# A nanobody against a DUF2203 family protein

A site that mixes oily side chains, charged residues and exposed backbone poses several problems at once. A binder has to cover the nonpolar surface, accommodate the charges around it, and supply hydrogen bonds wherever it displaces water from the backbone. The target here, a bacterial protein of the DUF2203 family, presents such a site where helices, strands and loops meet. All structures and binding outcomes below come from computer modelling, with none measured.

Target sequence: MRVFTLKEARDLLVKIKPIAEDIRHKKEELRNLYEELNAQEDELEQMYVKTRIKELEAQIKRHLARIEELGGVIKGLDPLLVDFLSEHNGRYIWLCWKEDEETIMYWHELNEGFAGRRPVEELEESETLF

Starting nanobody: EVQLVESGGGLVQAGGSLRLSCVASGIKIYLHRMAWYRQPPGNERDWVATILLGITKYADSVKGRFTVSRDNAKNTLYLQMNSLEPEDTATYYCWDGQNGIWGQGTLVTVSS

A model of the two together, with the target as the first chain:
Amino acid sequence: MRVFTLKEARDLLVKIKPIAEDIRHKKEELRNLYEELNAQEDELEQMYVKTRIKELEAQIKRHLARIEELGGVIKGLDPLLVDFLSEHNGRYIWLCWKEDEETIMYWHELNEGFAGRRPVEELEESETLF
Amino acid sequence: EVQLVESGGGLVQAGGSLRLSCVASGIKIYLHRMAWYRQPPGNERDWVATILLGITKYADSVKGRFTVSRDNAKNTLYLQMNSLEPEDTATYYCWDGQNGIWGQGTLVTVSS
Repeated sequence: MRVFTLKEARDLLVKIKPIAEDIRHKKEELRNLYEELNAQEDELEQMYVKTRIKELEAQIKRHLARIEELGGVIKGLDPLLVDFLSEHNGRYIWLCWKEDEETIMYWHELNEGFAGRRPVEELEESETLF
Repeated sequence: EVQLVESGGGLVQAGGSLRLSCVASGIKIYLHRMAWYRQPPGNERDWVATILLGITKYADSVKGRFTVSRDNAKNTLYLQMNSLEPEDTATYYCWDGQNGIWGQGTLVTVSS
């Protein structure tokens, strides 16, 4: 698995953000389709909605593959979270980007997720103390 | 608060089957990267399977025997385990990769 510096991961966001925006729109459509499916009692209409769901999920999957080819790890879609493996002081960490954030501003431990995010300035502050 | 509750573990003879469940609250799992891990006695947790939007991946040791799936209406993640072997004995954990949250685990014991 590729290891990224903060700068490398931030530079990749230029390519990832357009993909993320399209995923954002498709997620909203997907939510609407699941709501429609849950409300629908007619078998023929359910079949049409299920087909549309499958097509939309396939489109989202192709976008996720593009992000993974760039080296991002998709942690979830609600919200979209893209992590980049990085190294600080001899150990691995996740650099974490959430959709709609301007840049990568947070990191977390390998065994944590969104709730464990801390500012990337902590990485610089540790280095500065030396 | 996000909670994950596993169930379905137990004692089973080699060659048998079990289905594990993980009921989630505080999240809607269909948009999260969800996974199963297992911890054999005296060992570290090992990755078993992952699911995101119907994309599944499996550890080589369980490929073809285990199937991860989900039921979005019940907000529940499943692990169907077939052709169980004594080496599958472990505590099985549900994991929400988006939040880094673990369930409490369910014990599976496979006897020879």

Residues are numbered sequentially along each chain, without a standard antibody scheme. In the starting model, the binder's CDR1 makes backbone hydrogen bonds with target Lys75 and Leu77. CDR2 rests against target Ile60, Lys61, Ile74 and Leu77, while Gln98 in CDR3 lies on target Gly76 and Leu81. Each design makes one replacement in the working design, meaning the best so far, and is compared with it.

## CDR3 by the target's loops, CDR2 by its helices

What does G97A do in CDR3, where the binder's Gly97 only grazes target Lys75?

It is predicted to strengthen binding, and Ala97 enters the working design. The alanine makes light contact with target Lys75, Glu112 and Gly113. Such faint contacts explain little, although the methyl group may fill a small gap or limit the flexibility that glycine allows.

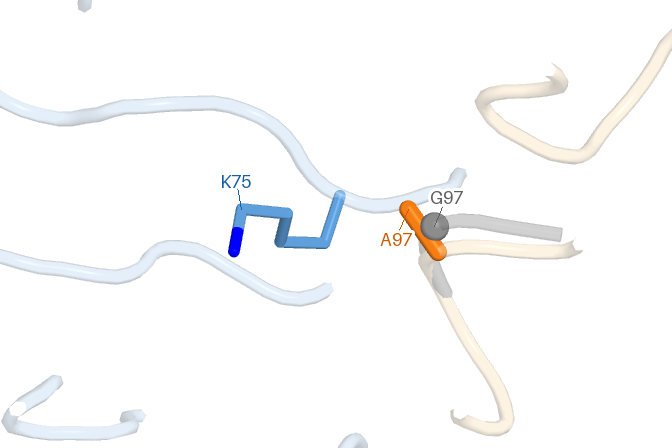
G97A beside target Lys75, with the old residue in gray, the new side chain in orange and the target's residues in blue. In every panel, a dashed line is a polar contact in that particular model; some don't hold up in repeat predictions, and the text doesn't count them.

The binder's Leu53, in CDR2, lies against target Glu57, Ile60 and Leu77, and its backbone hydrogen-bonds to Lys61. How does L53F fare?

This replacement is predicted to be advantageous and is carried forward. Phe53 presses against target Glu57, Ile60, Lys61, Leu64 and Leu77, so the larger ring probably covers this nonpolar patch more fully. Its backbone hydrogen bond is gone, and other contacts change too. Binder Lys57 gains a salt bridge to target Glu68, binder Tyr30 and Asn72 lose their contacts with target Tyr34, and binder Gln98 loses a backbone hydrogen bond to target Lys75.

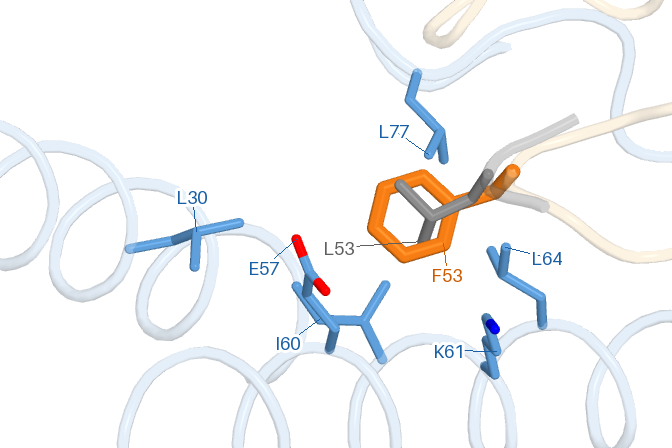
L53F among target Leu30, Glu57, Ile60, Lys61, Leu64 and Leu77.

Back in CDR3, Gly100 brushes the target loop of Asn111, Glu112 and Gly113. What follows from G100D?

It is predicted to weaken binding greatly, so Gly100 stays. Asp100 finds no lasting partner and the nanobody shifts on the target. Binder Tyr30 and Leu31 gain helix contacts, but Arg33 loses its salt bridge to target Glu68 and its hold on Lys75. Repulsion between the new carboxylate and target Glu112 is one plausible cause.

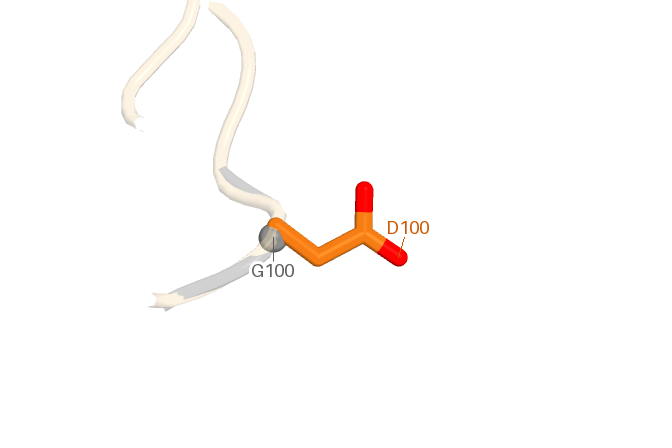
G100D, with the old binder laid onto the new pose and no target residue close enough to be drawn.

## CDR1 and CDR2 around the target's strand

Leu31 in CDR1 rests on target Leu77 and Asp78 and shares a backbone hydrogen bond with Leu77. What is the effect of L31F?

The replacement is predicted to be tolerated, without a clear gain, and is not adopted. Phe31 makes the same contacts as leucine, while neighbouring Tyr30 picks up target Leu30. The ring apparently reaches no additional surface of its own.

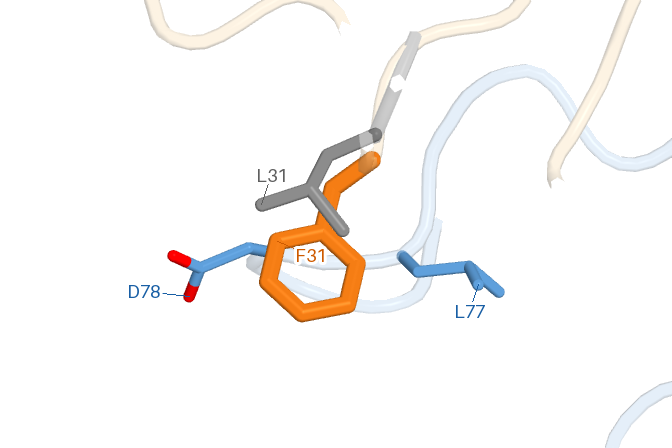
L31F next to target Leu77 and Asp78.

What happens with L52R, at a CDR2 leucine that sits against target Ile74?

The change is predicted to be severely damaging, and Leu52 is retained. The model no longer places the nanobody reliably, so no new contacts can be described. A long, charged side chain probably fits poorly where leucine meets a nonpolar partner, since burying a charge costs favourable interactions with water.

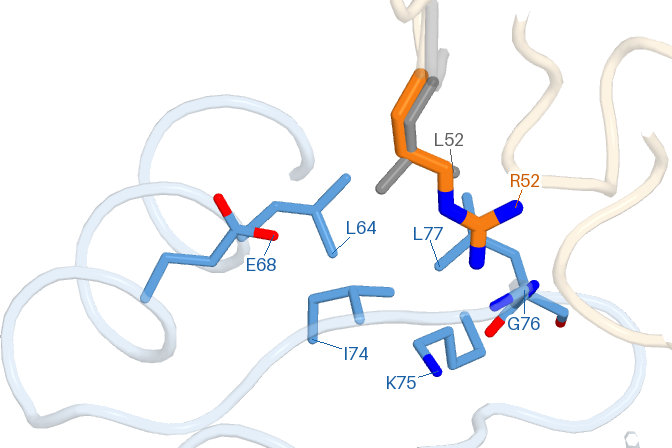
L52R laid onto the earlier design's pose, with target Leu64, Glu68, Ile74, Lys75, Gly76 and Leu77.

Further along CDR2, Ile55 contacts target Lys61 and Leu64. Does moving its branch point, through I55L, matter?

Predicted binding is about the same, and the working design keeps isoleucine. Leu55 still leans on target Lys61 but no longer on Leu64, which suggests that this particular contact contributes little.

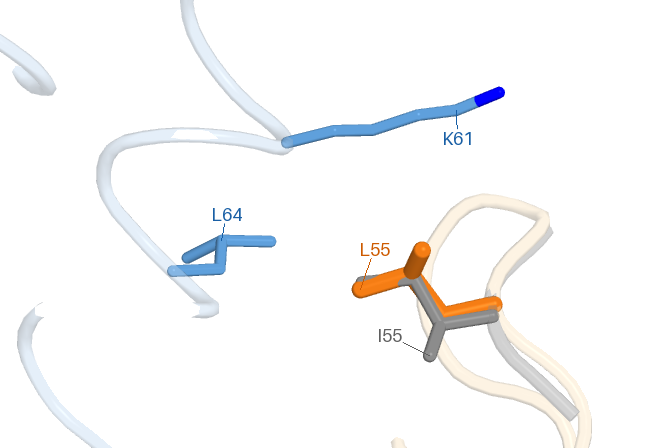
I55L alongside target Lys61 and Leu64.

Arg33 in CDR1 forms a salt bridge with target Glu68 and a hydrogen bond to the backbone of Ile74. It also lies along target Lys75, pairing with it backbone to backbone. How does the neutral, polar replacement R33Q compare?

It is predicted to weaken binding and is set aside. Gln33 preserves both hydrogen bonds and the contact with target Lys75, but cannot form the salt bridge. That loss may contribute to the result in this design.

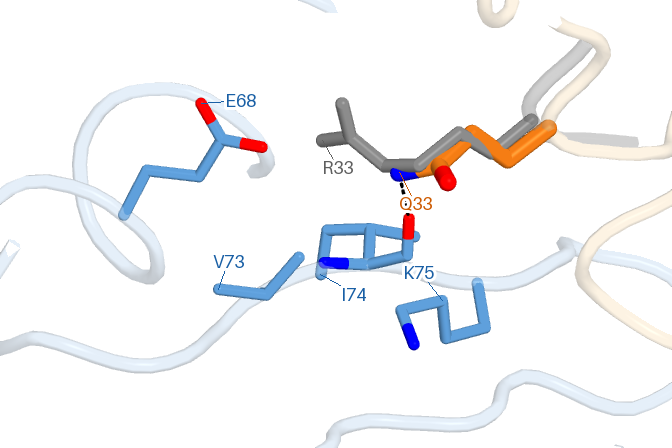
R33Q with target Glu68, Val73, Ile74 and Lys75.

And if the same arginine, with its links to target Glu68, Ile74 and Lys75, gives way to a nonpolar chain in R33M?

This too is predicted to be damaging, so Arg33 remains. Met33 keeps the interactions with target Lys75 but loses those with Glu68 and Ile74, and binder Trp95 parts from target Asn111. Methionine seems able to mimic arginine's hydrocarbon stem while offering nothing in place of its polar tip.

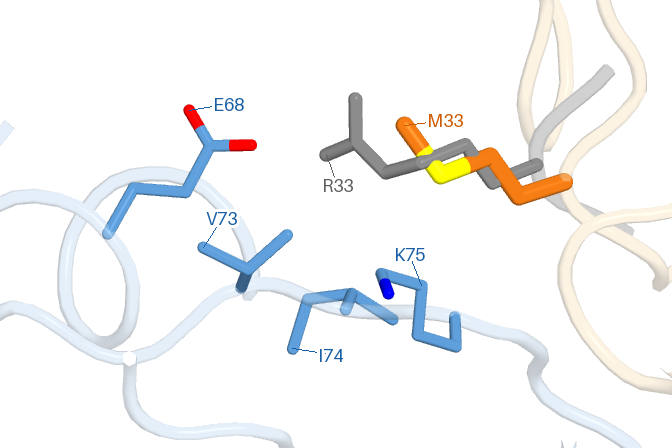
R33M with target Glu68, Val73, Ile74 and Lys75.

## Beside the target's loops

What does G100H bring to the CDR3 position where glycine skims target Asn111, Glu112 and Gly113?

Histidine is predicted to be tolerated, with no advantage, and is not carried forward. His100 settles against target Asn111 and Glu112, while binder Trp95 loses its contact with Asn111, perhaps an even trade. Since a bulky residue fits here, aspartate's charge is a likelier explanation for G100D than its size.

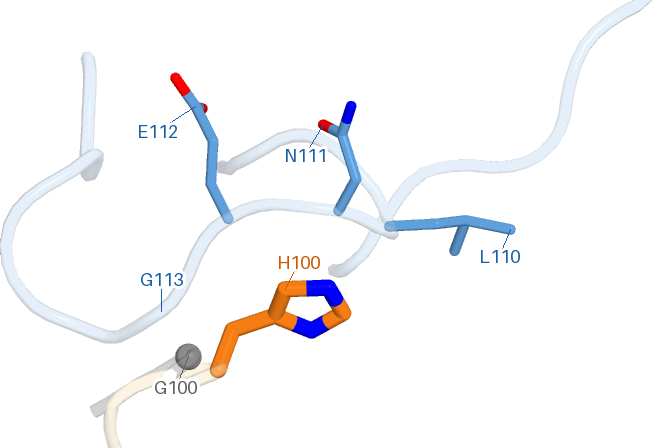
G100H beside target Leu110, Asn111, Glu112 and Gly113.

The binder's Leu31 still lies on target Leu77 and Asp78. What comes of L31W?

The replacement is predicted to strengthen binding, and Trp31 joins Ala97 and Phe53 in the working design. It retains leucine's contacts, including the backbone hydrogen bond, and extends to Lys27, Leu30 and Arg31 on a target helix. Binder Tyr30 also gains target Leu30, but it does so with L31F as well, without benefit. The likelier source of the gain is therefore the broad indole ring, which spans loop and helix as neither leucine nor phenylalanine does in this pose.

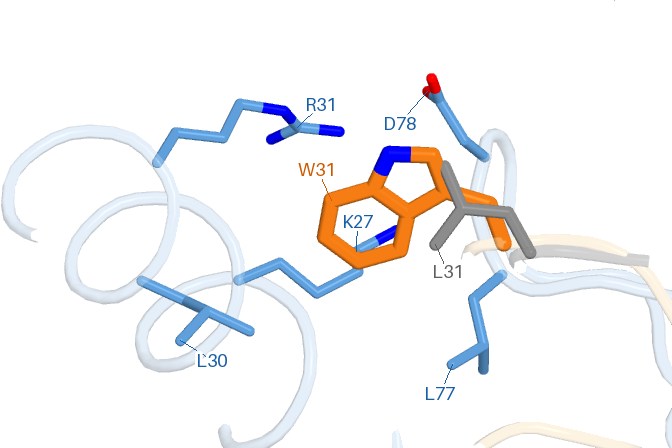
L31W among target Lys27, Leu30, Arg31, Leu77 and Asp78.

## Polar contacts along the strand and helix

With Trp31 in place, binder Arg33 still engages target Glu68, Ile74 and Lys75. What does shortening it through R33S do?

Serine is predicted to be tolerated, leaving binding about level, and arginine stays. Ser33 keeps only the backbone hydrogen bond and close contact with target Lys75. The salt bridge thus appears dispensable here, and its loss alone cannot account for the glutamine and methionine results. A small residue may avoid costs that longer ones incur, or Trp31 may change the setting; the contacts do not decide the matter.

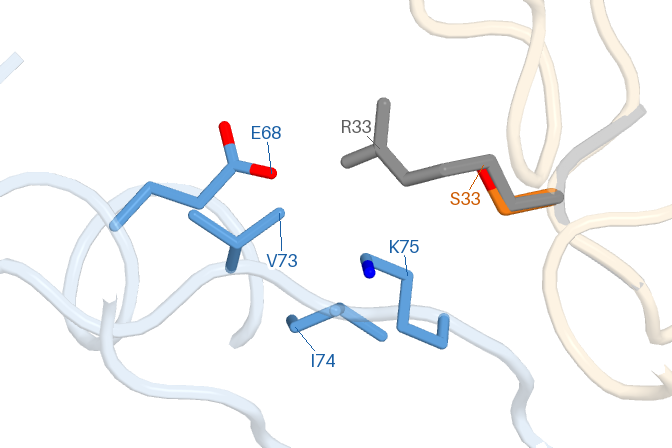
R33S with target Glu68, Val73, Ile74 and Lys75.

Next door in CDR1, His32 has only glancing contact with target Lys75, Gly76 and Asp78. How does H32N turn out?

It is predicted to be neutral, and His32 is kept. Asn32 lightly touches target Lys75 and Gly76, so neither side chain seems to carry much of the interface.

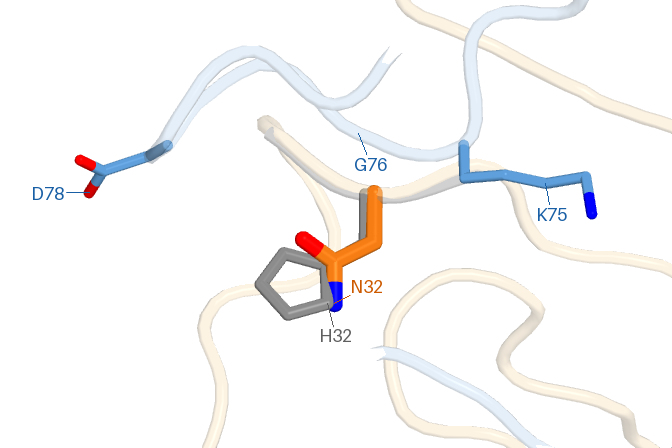
H32N near target Lys75, Gly76 and Asp78.

Lys57 in CDR2 makes its own salt bridge to target Glu68. What results when K57R exchanges one positive side chain for another?

Little change in binding is predicted, and lysine remains. Arg57 makes only marginal contact with target Glu68, with no salt bridge. The pairing may be worth little, as is common for charges that water can also satisfy.

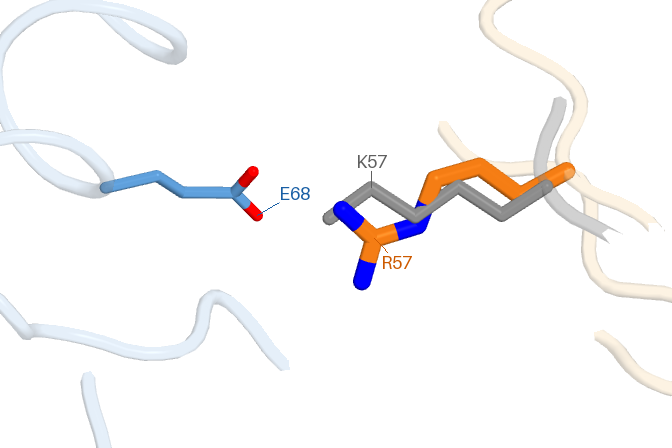
K57R near target Glu68.

What about R33Y, which puts an aromatic ring where the binder's arginine meets target Glu68, Ile74 and Lys75?

It is predicted to weaken binding and is not adopted. Tyr33 retains just the interactions with target Lys75, as serine does in the same working design. The contacts therefore do not explain the difference, though a bulky, rigid ring may be harder to accommodate beside the strand.

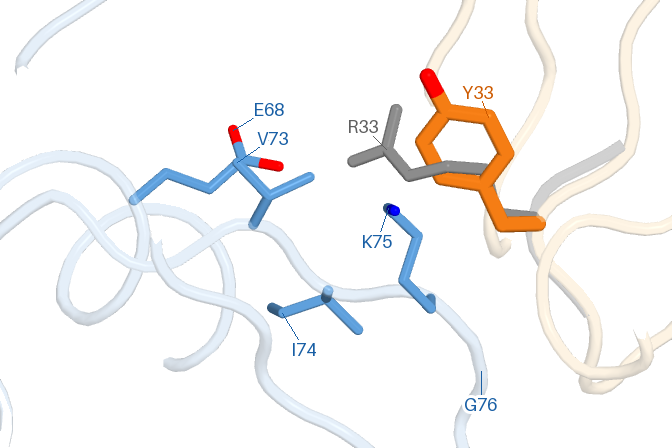
R33Y with target Glu68, Val73, Ile74, Lys75 and Gly76.

## The helical face under CDR2

The binder's Phe53 now contacts target Leu30, Glu57, Ile60, Lys61, Leu64 and Leu77. What is the consequence of F53S?

It is predicted to be severely damaging, and phenylalanine stays. Ser53 scarcely reaches target Ile60, Lys61, Leu64 and Leu77. A small polar group probably leaves this patch uncovered, in keeping with the predicted preference for phenylalanine over leucine.

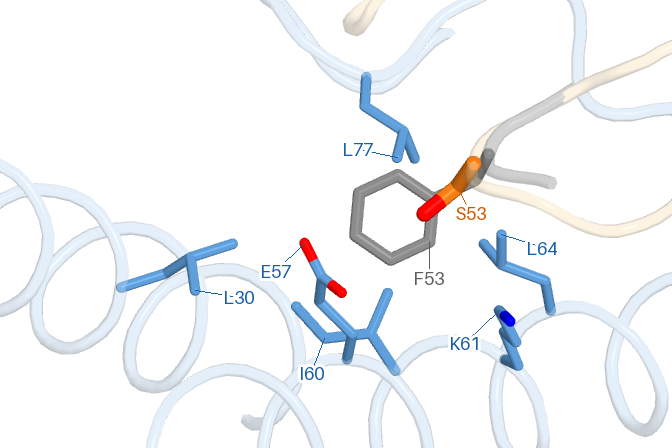
F53S among target Leu30, Glu57, Ile60, Lys61, Leu64 and Leu77.

## The whole interface

The best design overall combines G97A, L53F and L31W. It is predicted to bind far more strongly than the starting nanobody, and its interface is modelled with confidence.

Final nanobody: EVQLVESGGGLVQAGGSLRLSCVASGIKIYWHRMAWYRQPPGNERDWVATILFGITKYADSVKGRFTVSRDNAKNTLYLQMNSLEPEDTATYYCWDAQNGIWGQGTLVTVSS

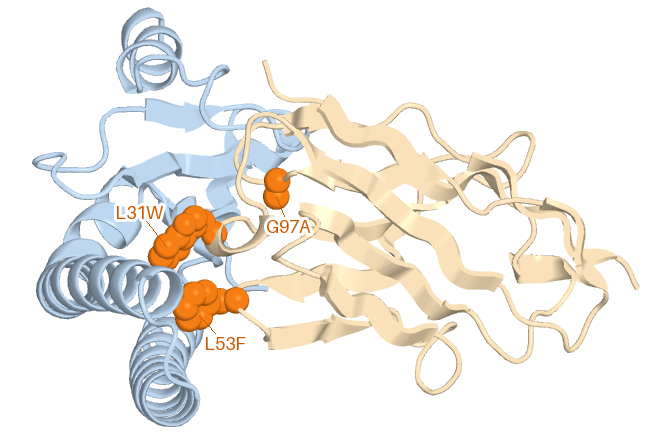
The final complex, with the target in pale blue, the binder in pale orange and the side chains that differ from the start as orange spheres.

## What this target wants from a binder

The predictions favor two aromatic anchors on the binder: phenylalanine at 53 over target Ile60, Leu64 and Leu77, and tryptophan at 31 reaching from target Leu77 to the helix bearing Leu30. They also favor keeping nonpolar Leu52 against target Ile74 and placing alanine at 97. Either isoleucine or leucine serves at 55.

Backbone hydrogen bonds from binder positions 31 and 33 tie CDR1 to the target. Arginine suits 33, with serine a tolerated alternative, while 32 and 57 each accept the polar substitute tried. Binder Tyr30, Trp95 and Gln98 also make contacts in the final model, but no replacement tests them.

The predictions argue most strongly against arginine at 52, serine at 53 and aspartate at 100, near target Glu112. They also disfavor glutamine, methionine and tyrosine at 33.